The target is Cpp29 from Campylobacter.

Target sequence: MLGTRFELDEEKILRENEYDLEDIYAKIEELATKRAGLTKVSKNHYEFRGEKNAQAHLGILVFNCLKHCDWFAKNVKTWEWLGDSNDENYVGDLIALFKKDKENVIWQ

Starting antibody Fv, numbered sequentially along each chain: VH: EVQLLESGGGLVQPGGSLRLSCAASGFTLSSYSMSWVRQAPGKGLEWVSTIMDVGDMSYDAESVKGRFTISRDNSKNTLYLQMNSLRAEDTAVYYCAKQPVYDDGSSGYYYEFPWGQGTLVTVSS VL: QSALTQPRSVSGSPGQSVTISCTGTRSDVGRLLFVSWYQQHPGKAPKVIIYDVSSRPSGVPDRFSGSKSGNTASLTISGLQAEDEADYYCSAVTNDGNLFGGGTKVTVL

Folding the sequences together gives this model.
């Protein structure tokens, strides 16, 4: 079952006080569930899973939404893609993936 | 100026193959999800395939799965569609498109979603 | 193959408003996710006019607006002008896949 999970740098968010931590979590949940059609499955490590057409739904959240959000990119500590058609236990490091694109200044 | 330019279309027999190219200028192709969308003569738009990242992650419409392969060469800023086992129902103008993104105002760079002019593929005996 | 349902045509006089609906298929009982709208003039490539339900790309006038309620998205063109005469397509991610609507011809009377 395909999914994504992340961990925010909460100490950084609270210390810098540029964004309200609860507002960030609420926005991510809105994007993941209402905009991307995923289901939240973890309280403390923010994990979202898709069912039917999961690859498209995950693509929306990851590549069309959060990848382009400066407030997410500068505050995420870990971010993983979960599962693959050939390996249900696959884990991909999305931060490392996006940093390979040296012209994508948000993730540098 | 943000632009996409498709090429590689033409006449091909059923069972044949073609490779379409889409050259991007004015933006870094690898920073965005890119799609192929087709339009049969006199018909509506049909999504074909999407490539989602700088790696090889992609997904295809059921009608082309196993026959078409989307890819890109980031050093040439070019998107490709390899079409194999072509059928008459694949006859269409093929467009490449930069896929729309969510915009919450935090990134002002991404308001342009160009489509190419299209390249015609005709599959006929 | 499933498609989103759009009216085949709508028409309006210059300066009036027209609304185009886009309804998801019953079989998926799903939501219309990440709705976009495309304008296509004859012989031209499609152009994105609305993305993410209601957002406008740079250069698209604010007389184009989008909304969603339940399983139906809407595109409204206010202040209708001659150049708005075109075909309009919606798209969405659904439980049945990535779908386009069948298209709506807008005629300016």
């Amino acid at each position: 079952m395909l999914g994504t999970r992340f961990e925010l740098d909460e100490e950084k968010i609270l210390r810098e006080n540029e964004y309200d931590l609860e507002d960030i979590y609420a926005k991510i949940e809105e994007l993941a569930t209402k905009r991307a059609g995923l289901t939240k499955v973890s309280k403390n490590h923010y994990e979202f899973r898709g069912e039917k057409n999961a690859q498209a739904h995950l693509g929306i959240l990851v590549f069309n939404c959060l990848k382009h959000c400066d407030w997410f990119a500068k505050n995420v500590k870990t971010w993983e893609w979960l599962g693959d058609s050939n390996d249900e236990n696959y884990v991909g490091d999305l931060i490392a993936l996006f940093k390979k694109d040296k012209e994508n200044v948000i993730w540098q | 100026e943000v632009q996409l330019l498709e090429s590689g279309g033409g006449l091909v027999q059923p069972g044949g193959s073609l490779r379409l190219s889409c050259a991007a200028s004015g933006f870094t192709l690898s920073s965005y999800s890119m799609s192929w969308v087709r339009q049969a003569p006199g018909k509506g738009l049909e999504w074909v395939s999407t490539i989602m990242d700088v790696g090889d992650m992609s997904y295809d419409a059921e009608s082309v799965k196993g026959r078409f392969t989307i890819s890109r060469d980031n050093s040439k800023n070019t998107l490709y569609l390899q079409m194999n086992s072509l059928r008459a129902e694949d006859t269409a103008v093929y467009y490449c498109a930069k896929q729309p993104v969510y915009d919450d105002g935090s990134s002002g760079y991404y308001y342009e979603f160009p489509w190419g002019q299209g390249t015609l593929v005709t599959v006929s005996s | 193959q499933s498609a989103l349902t759009q009216p085949r045509s709508v028409s309006g006089s210059p300066g009036q408003s027209v609304t185009i609906s886009c309804t998801g298929t019953r079989s998926d009982v799903g939501r219309l996710l990440f709705v976009s709208w495309y304008q296509q003039h004859p012989g031209k490539a499609p152009k994105v006019i609305i993305y993410d339900v209601s957002s406008r790309p740079s250069g698209v006038p604010d007389r184009f607006s989008g909304s969603k309620s339940g399983n139906t998205a809407s595109l409204t063109i206010s202040g209708l002008q001659a150049e708005d005469e075109a075909d309009y397509y919606c798209s969405a991610v659904t439980n049945d896949g990535n779908l386009f609507g069948g298209g709506t011809k807008v005629t300016v009377l």

All structures and binding changes described here are computational predictions, not experimental observations.

The first variant changes VH Val101 to Gln and VL Leu33 to Tyr, and computed binding goes up sharply. In CDR-H3, valine rests against target Asn64 and His68, whereas glutamine packs on His68 and hydrogen-bonds to it. In CDR-L1, tyrosine keeps leucine's contacts with target Gly37 and His57 and extends across Lys34, Arg35 and Ala36. The broader ring and new polar contact plausibly outweigh a lost hydrogen bond from VH Asp104 to target Trp71. This variant becomes the parent sequence.

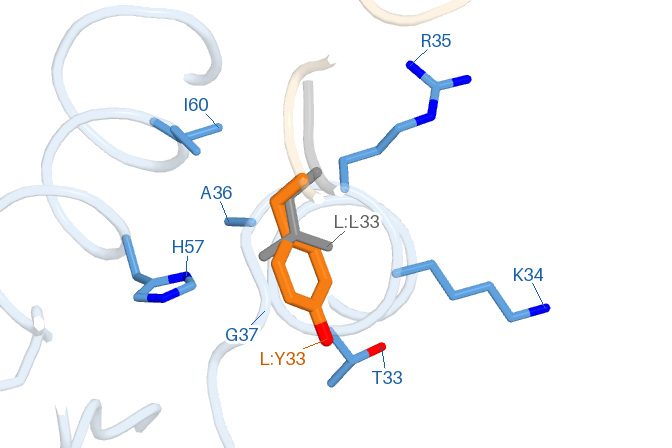
VL Leu33 to Tyr beside target Lys34, Arg35, Gly37 and His57, with the old side chain gray, the new one orange and target residues blue. The close-ups each come from a single predicted structure, whose polar contacts are dashed; the text counts only contacts that most of the models share.

Changing VH Met52 to Leu, VH Gln101 to Val and VL Tyr33 to Leu is predicted to weaken binding. In CDR-H2, leucine keeps methionine's contacts with target Gln55 and Phe63 but trades Trp81 for Gly59. Valine gives up the hydrogen bond to target His68, and VL Leu33 only grazes the surface that tyrosine covers. Thinner packing and the missing bond could both contribute, and the parent sequence stays.

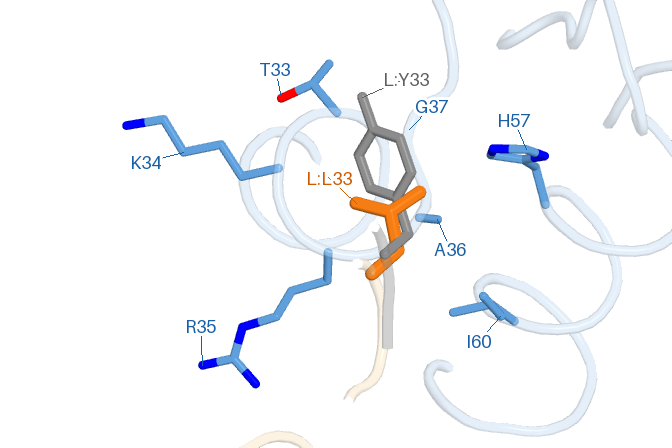
VL Tyr33 to Leu, with target Lys34, Arg35, Ala36, Gly37 and His57.

With VH Asp53 to Leu, VL Val93 to Leu and VL Thr94 to Gln, computed binding goes down. VH Leu53 adds packing on target Leu97 but cannot keep aspartate's salt bridge to Lys67. In CDR-L3, Leu93 touches target Ala56, His57 and Ile60 just as valine does, while Gln94 loses the backbone hydrogen bond to target Asn53. The added packing seems not to repay the polar losses, and the replacements are dropped.

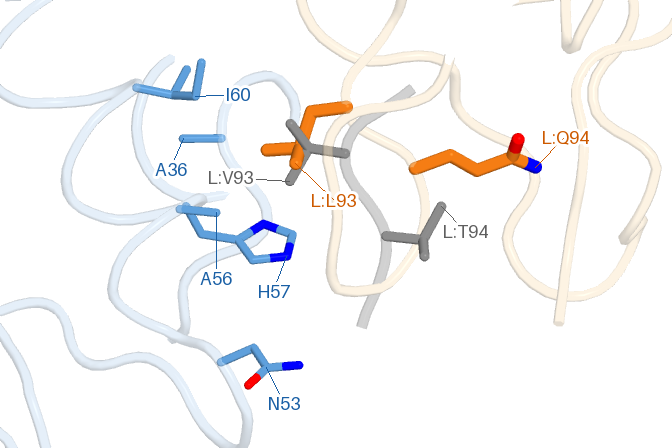
VL Val93 to Leu and Thr94 to Gln, near target Asn53, Ala56, His57 and Ile60.

The pair VL Phe34 to Glu and VL Val93 to Ile is predicted to strengthen binding. Phenylalanine in CDR-L1 simply packs on target Ile60 and Asn64. Glutamate still touches Ile60, but also hydrogen-bonds to Asn64 and forms a salt bridge with Arg35, which suggests an acid suits this partly polar site. Isoleucine retains valine's contacts and its branching next to the backbone. Although VH Asp53 loses its salt bridge to target Lys67, both replacements enter the parent sequence.

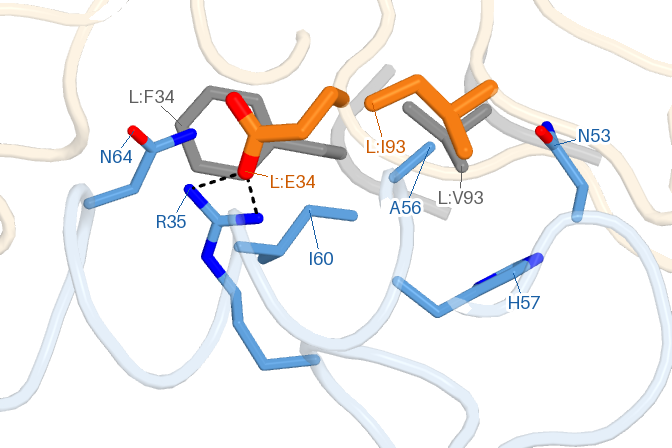
VL Val93 to Ile and Phe34 to Glu, with target Arg35, Ala56, His57, Ile60 and Asn64.

Replacing VH Tyr102 with Leu and VH Tyr111 with Phe sends computed binding far down, leaving no reliable model of the complex. In the parent sequence, Tyr102 packs on target Arg35 and Cys65 and makes a backbone-to-backbone hydrogen bond with Asn64, while Tyr111 has no consistent target contact. Losing the ring at 102 is a plausible cause, though an indirect effect of position 111 on CDR-H3 is also possible. Neither replacement is kept.

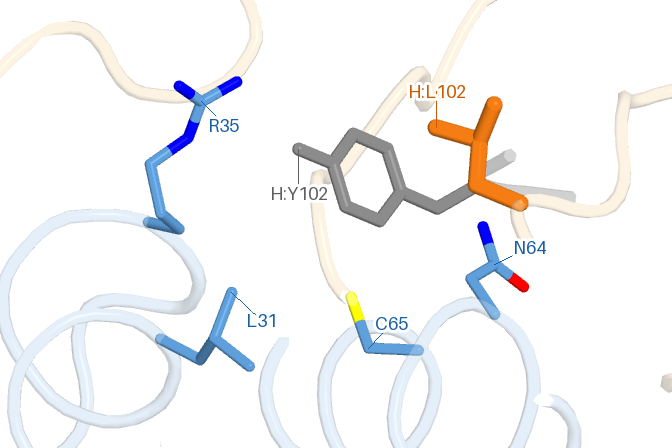
VH Tyr102 to Leu beside target Leu31, Arg35, Asn64 and Cys65.

The next variant combines VH Ser31 to Asn, Tyr102 to Phe and Ser106 to Asn, and computed binding goes up. In CDR-H1, Asn31 gives up serine's hydrogen bonds to target Lys67 and Asp101. Phe102 leaves tyrosine's site for target Ala56, Gly59 and Phe63, a nonpolar patch suited to a ring without a hydroxyl. Asn106 touches target Asp101, where serine had no steady partner, and VH Asp103 and Asp104 gain contacts too. The improvement may therefore come from a repositioned CDR-H3 as a whole. All three replacements join the parent sequence.

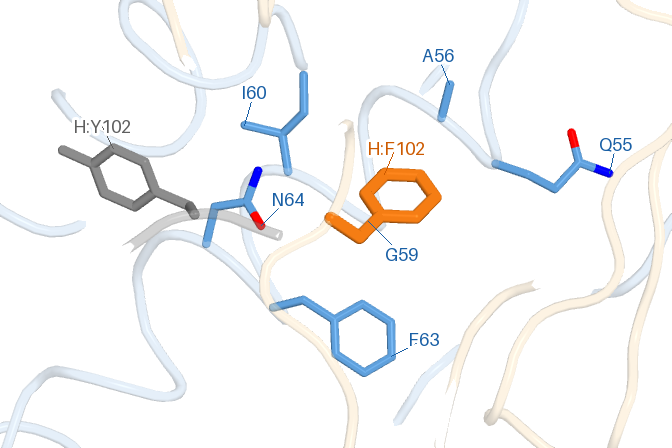
VH Tyr102 to Phe near target Ala56, Gly59 and Phe63, with the old binder overlaid on the new pose.

VH Ser107 to Asn together with VL Ile93 to Phe is predicted to weaken binding greatly, and the binder's placement becomes uncertain. Ser107 now hydrogen-bonds to target Asp101 through both backbone and side chain, an arrangement the longer asparagine may not reproduce. Phenylalanine may also be too bulky where isoleucine meets target Ala56 and Ile60. The parent sequence is unchanged.

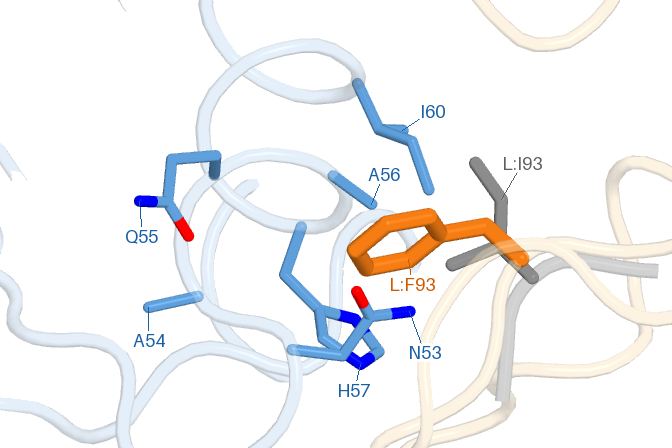
VL Ile93 to Phe near target Ala56, His57 and Ile60, with the variant overlaid on the earlier pose.

When VH Val54 becomes Thr, VH Tyr59 becomes Ser and VL Glu34 becomes Gly, computed binding goes down steeply and no dependable pose emerges. Threonine brings a hydroxyl to valine's hydrophobic site among target Phe63, Trp81 and Leu94. Serine lacks the ring that lies on target Gln55 and Ala56, and glycine cannot pair with Arg35. Any of these could explain the decline, and none is carried forward.

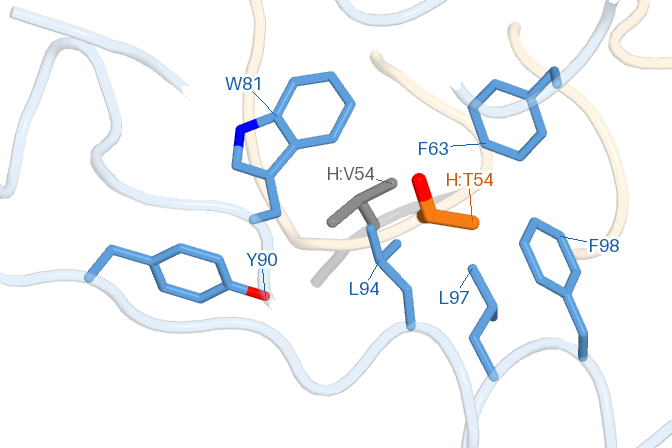
VH Val54 to Thr near target Phe63, Trp81 and Leu94, with the variant overlaid on the earlier pose.

VL Ile93 to Trp with VL Asn95 to Tyr is predicted to weaken binding severely, again without a trustworthy pose. In the parent sequence, Ile93 sits against target Ala56 and Ile60, and Asn95 hydrogen-bonds to His57. Large rings may crowd CDR-L3 against this helix and disrupt that bond. Both are set aside.

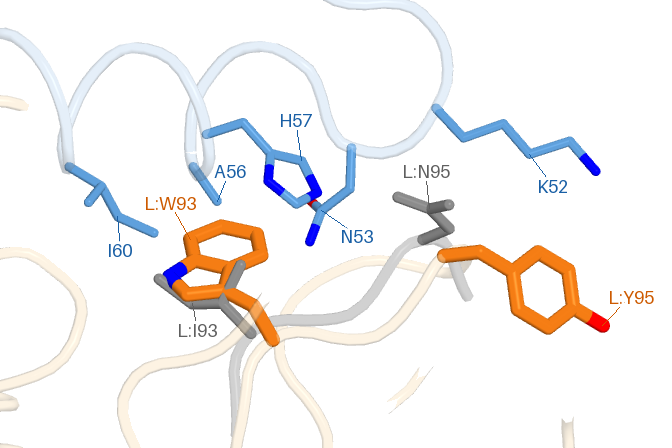
VL Ile93 to Trp and Asn95 to Tyr near target Asn53, His57 and Ile60, with the variant overlaid on the earlier pose.

For VH Met52 to Tyr and VH Tyr59 to Trp, computed binding goes down substantially. Tyr52, like leucine before it, touches target Gly59 and Phe63 but misses Trp81. Trp59 gains a hydrogen bond to target Asn53 while losing Ala56. Nearby, VH Phe102 loses target Ala56 and Gly59, and VH Gln101 loses its backbone bond to Asn64. The larger CDR-H2 residues appear to unseat CDR-H3, and the parent sequence stands.

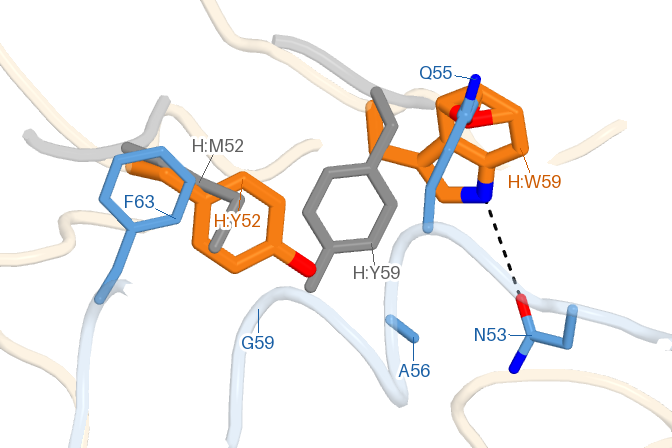
VH Met52 to Tyr and Tyr59 to Trp near target Asn53, Gln55, Gly59 and Phe63, with the old binder overlaid on the new pose.

A variant carrying VH Asp103 to Tyr and VL Ile93 to Leu is predicted to weaken binding markedly. Asp103 hydrogen-bonds to target His68 and, through its backbone, to Asn64 and Lys67. Tyrosine retains a backbone bond to Asn64 but packs on target Leu31, Cys65 and Cys69, much as VH Tyr102 originally did. Leu93 exchanges target Ile60 for His57. The pose shifts and VH Phe102 leaves target Ala56, so the new packing seems to come at the expense of the loop's existing fit. The variant is discarded.

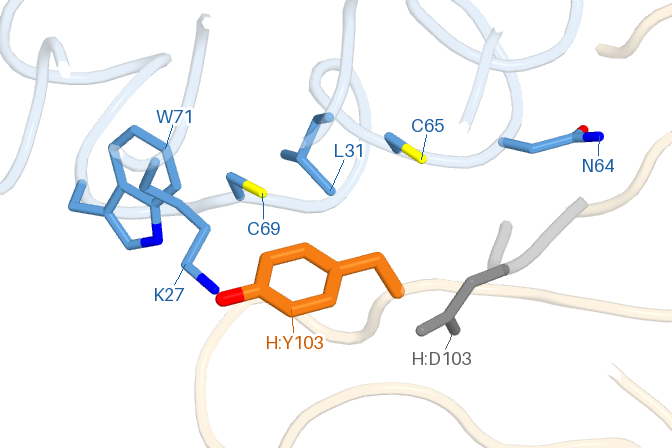
VH Asp103 to Tyr near target Leu31, Asn64, Cys65 and Cys69, with the old binder overlaid on the new pose.

Computed binding goes far down with VH Ser58 to Tyr, VL Tyr33 to Trp and VL Asp52 to Met, and the model finds no convincing placement. Ser58 only brushes the target, so its contacts explain little. Tryptophan may not fit tyrosine's site between target Arg35 and His57, and neutral methionine removes the salt bridge from CDR-L2 to Arg35. The parent sequence is retained.

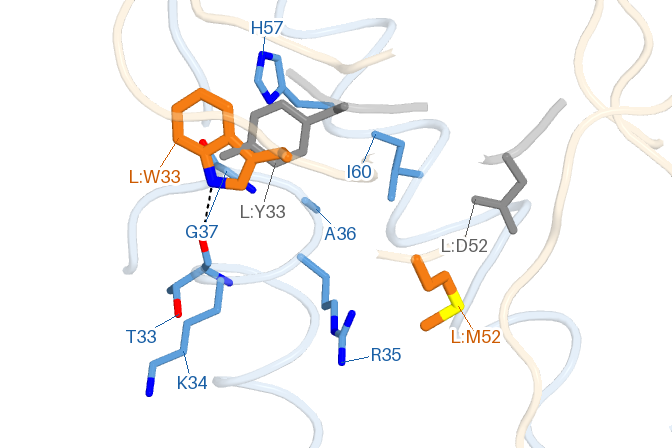
VL Tyr33 to Trp and Asp52 to Met, with target Arg35, Gly37, His57 and Ile60.

Together, VH Ser58 to Glu, Tyr59 to Glu and Asp103 to Leu are predicted to weaken binding by a wide margin. Position 58 remains peripheral, and Glu59 keeps target Gln55 but loses Ala56. Leu103 merely packs on target Asn64, without aspartate's hydrogen bonds. As with tyrosine there, losing the links to target Lys67 and His68 probably contributes, although CDR-H2 also sheds contacts with target Trp81, Tyr90 and Leu94. These replacements are not kept.

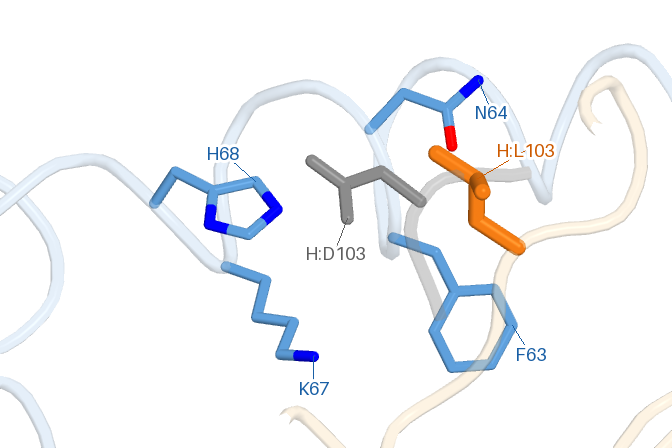
VH Asp103 to Leu beside target Phe63, Asn64, Lys67 and His68.

With VL Tyr33 to Ile and VL Asn98 to Asp, computed binding goes down sharply. Isoleucine still touches target Ala36, Gly37 and His57, but not Arg35 or Ile60, echoing leucine's poorer coverage. In CDR-L3, Asp98 loses asparagine's hydrogen bond to target Asn53, perhaps because its side chain can no longer donate one. The pose shifts, and VH Val54 leaves target Trp81 and Leu94. The parent sequence stays.

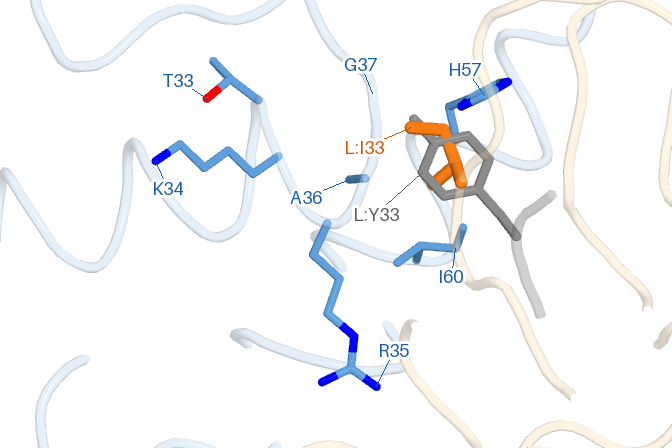
VL Tyr33 to Ile, with target Arg35, Ala36, Gly37, His57 and Ile60.

The best design carries VH Asn31, Gln101, Phe102 and Asn106, with VL Tyr33, Glu34 and Ile93. Its computed binding is far above that of the start, and its interface is modelled with confidence.

Final sequence: VH: EVQLLESGGGLVQPGGSLRLSCAASGFTLSNYSMSWVRQAPGKGLEWVSTIMDVGDMSYDAESVKGRFTISRDNSKNTLYLQMNSLRAEDTAVYYCAKQPQFDDGNSGYYYEFPWGQGTLVTVSS VL: QSALTQPRSVSGSPGQSVTISCTGTRSDVGRLYEVSWYQQHPGKAPKVIIYDVSSRPSGVPDRFSGSKSGNTASLTISGLQAEDEADYYCSAITNDGNLFGGGTKVTVL

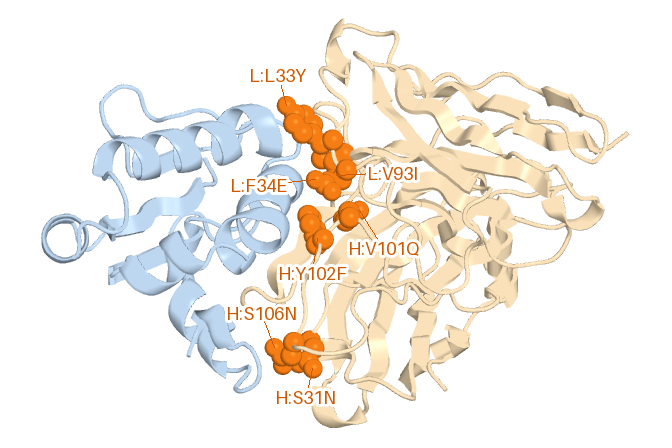
The final complex, with the target pale blue, the binder pale orange and side chains that differ from the start shown as orange spheres.

The predictions favor a binder that covers the target helix from Gln55 to His68 and engages the surfaces on either side, though no replacement was assessed alone. On one side, they favor a tyrosine ring at VL 33 and acids at VL 34 and 52 to pair with target Arg35. On the other, they favor hydrophobic VH Met52, Val54 and Met57 around target Trp81. Along the helix, VH Tyr59 and Phe102 supply aromatic packing, and compact VL Ile93 meets target Ala56 and Ile60. Hydrogen bonds complete the fit: VH Gln101 and Asp103 to target Asn64, Asp103 also to Lys67 and His68, VH Ser107 to target Asp101, and VL Thr94, Asn95 and Asn98 to target Asn53 or His57.

The predictions disfavor variants with larger rings at VL 33, VL 93, VH 52 or VH 59, or with aliphatic residues in place of VL Tyr33 or the ring at VH 102. They also argue against stripping the acid from VH 103, VL 34 or VL 52, and against new packing that displaces the polar contacts already in place.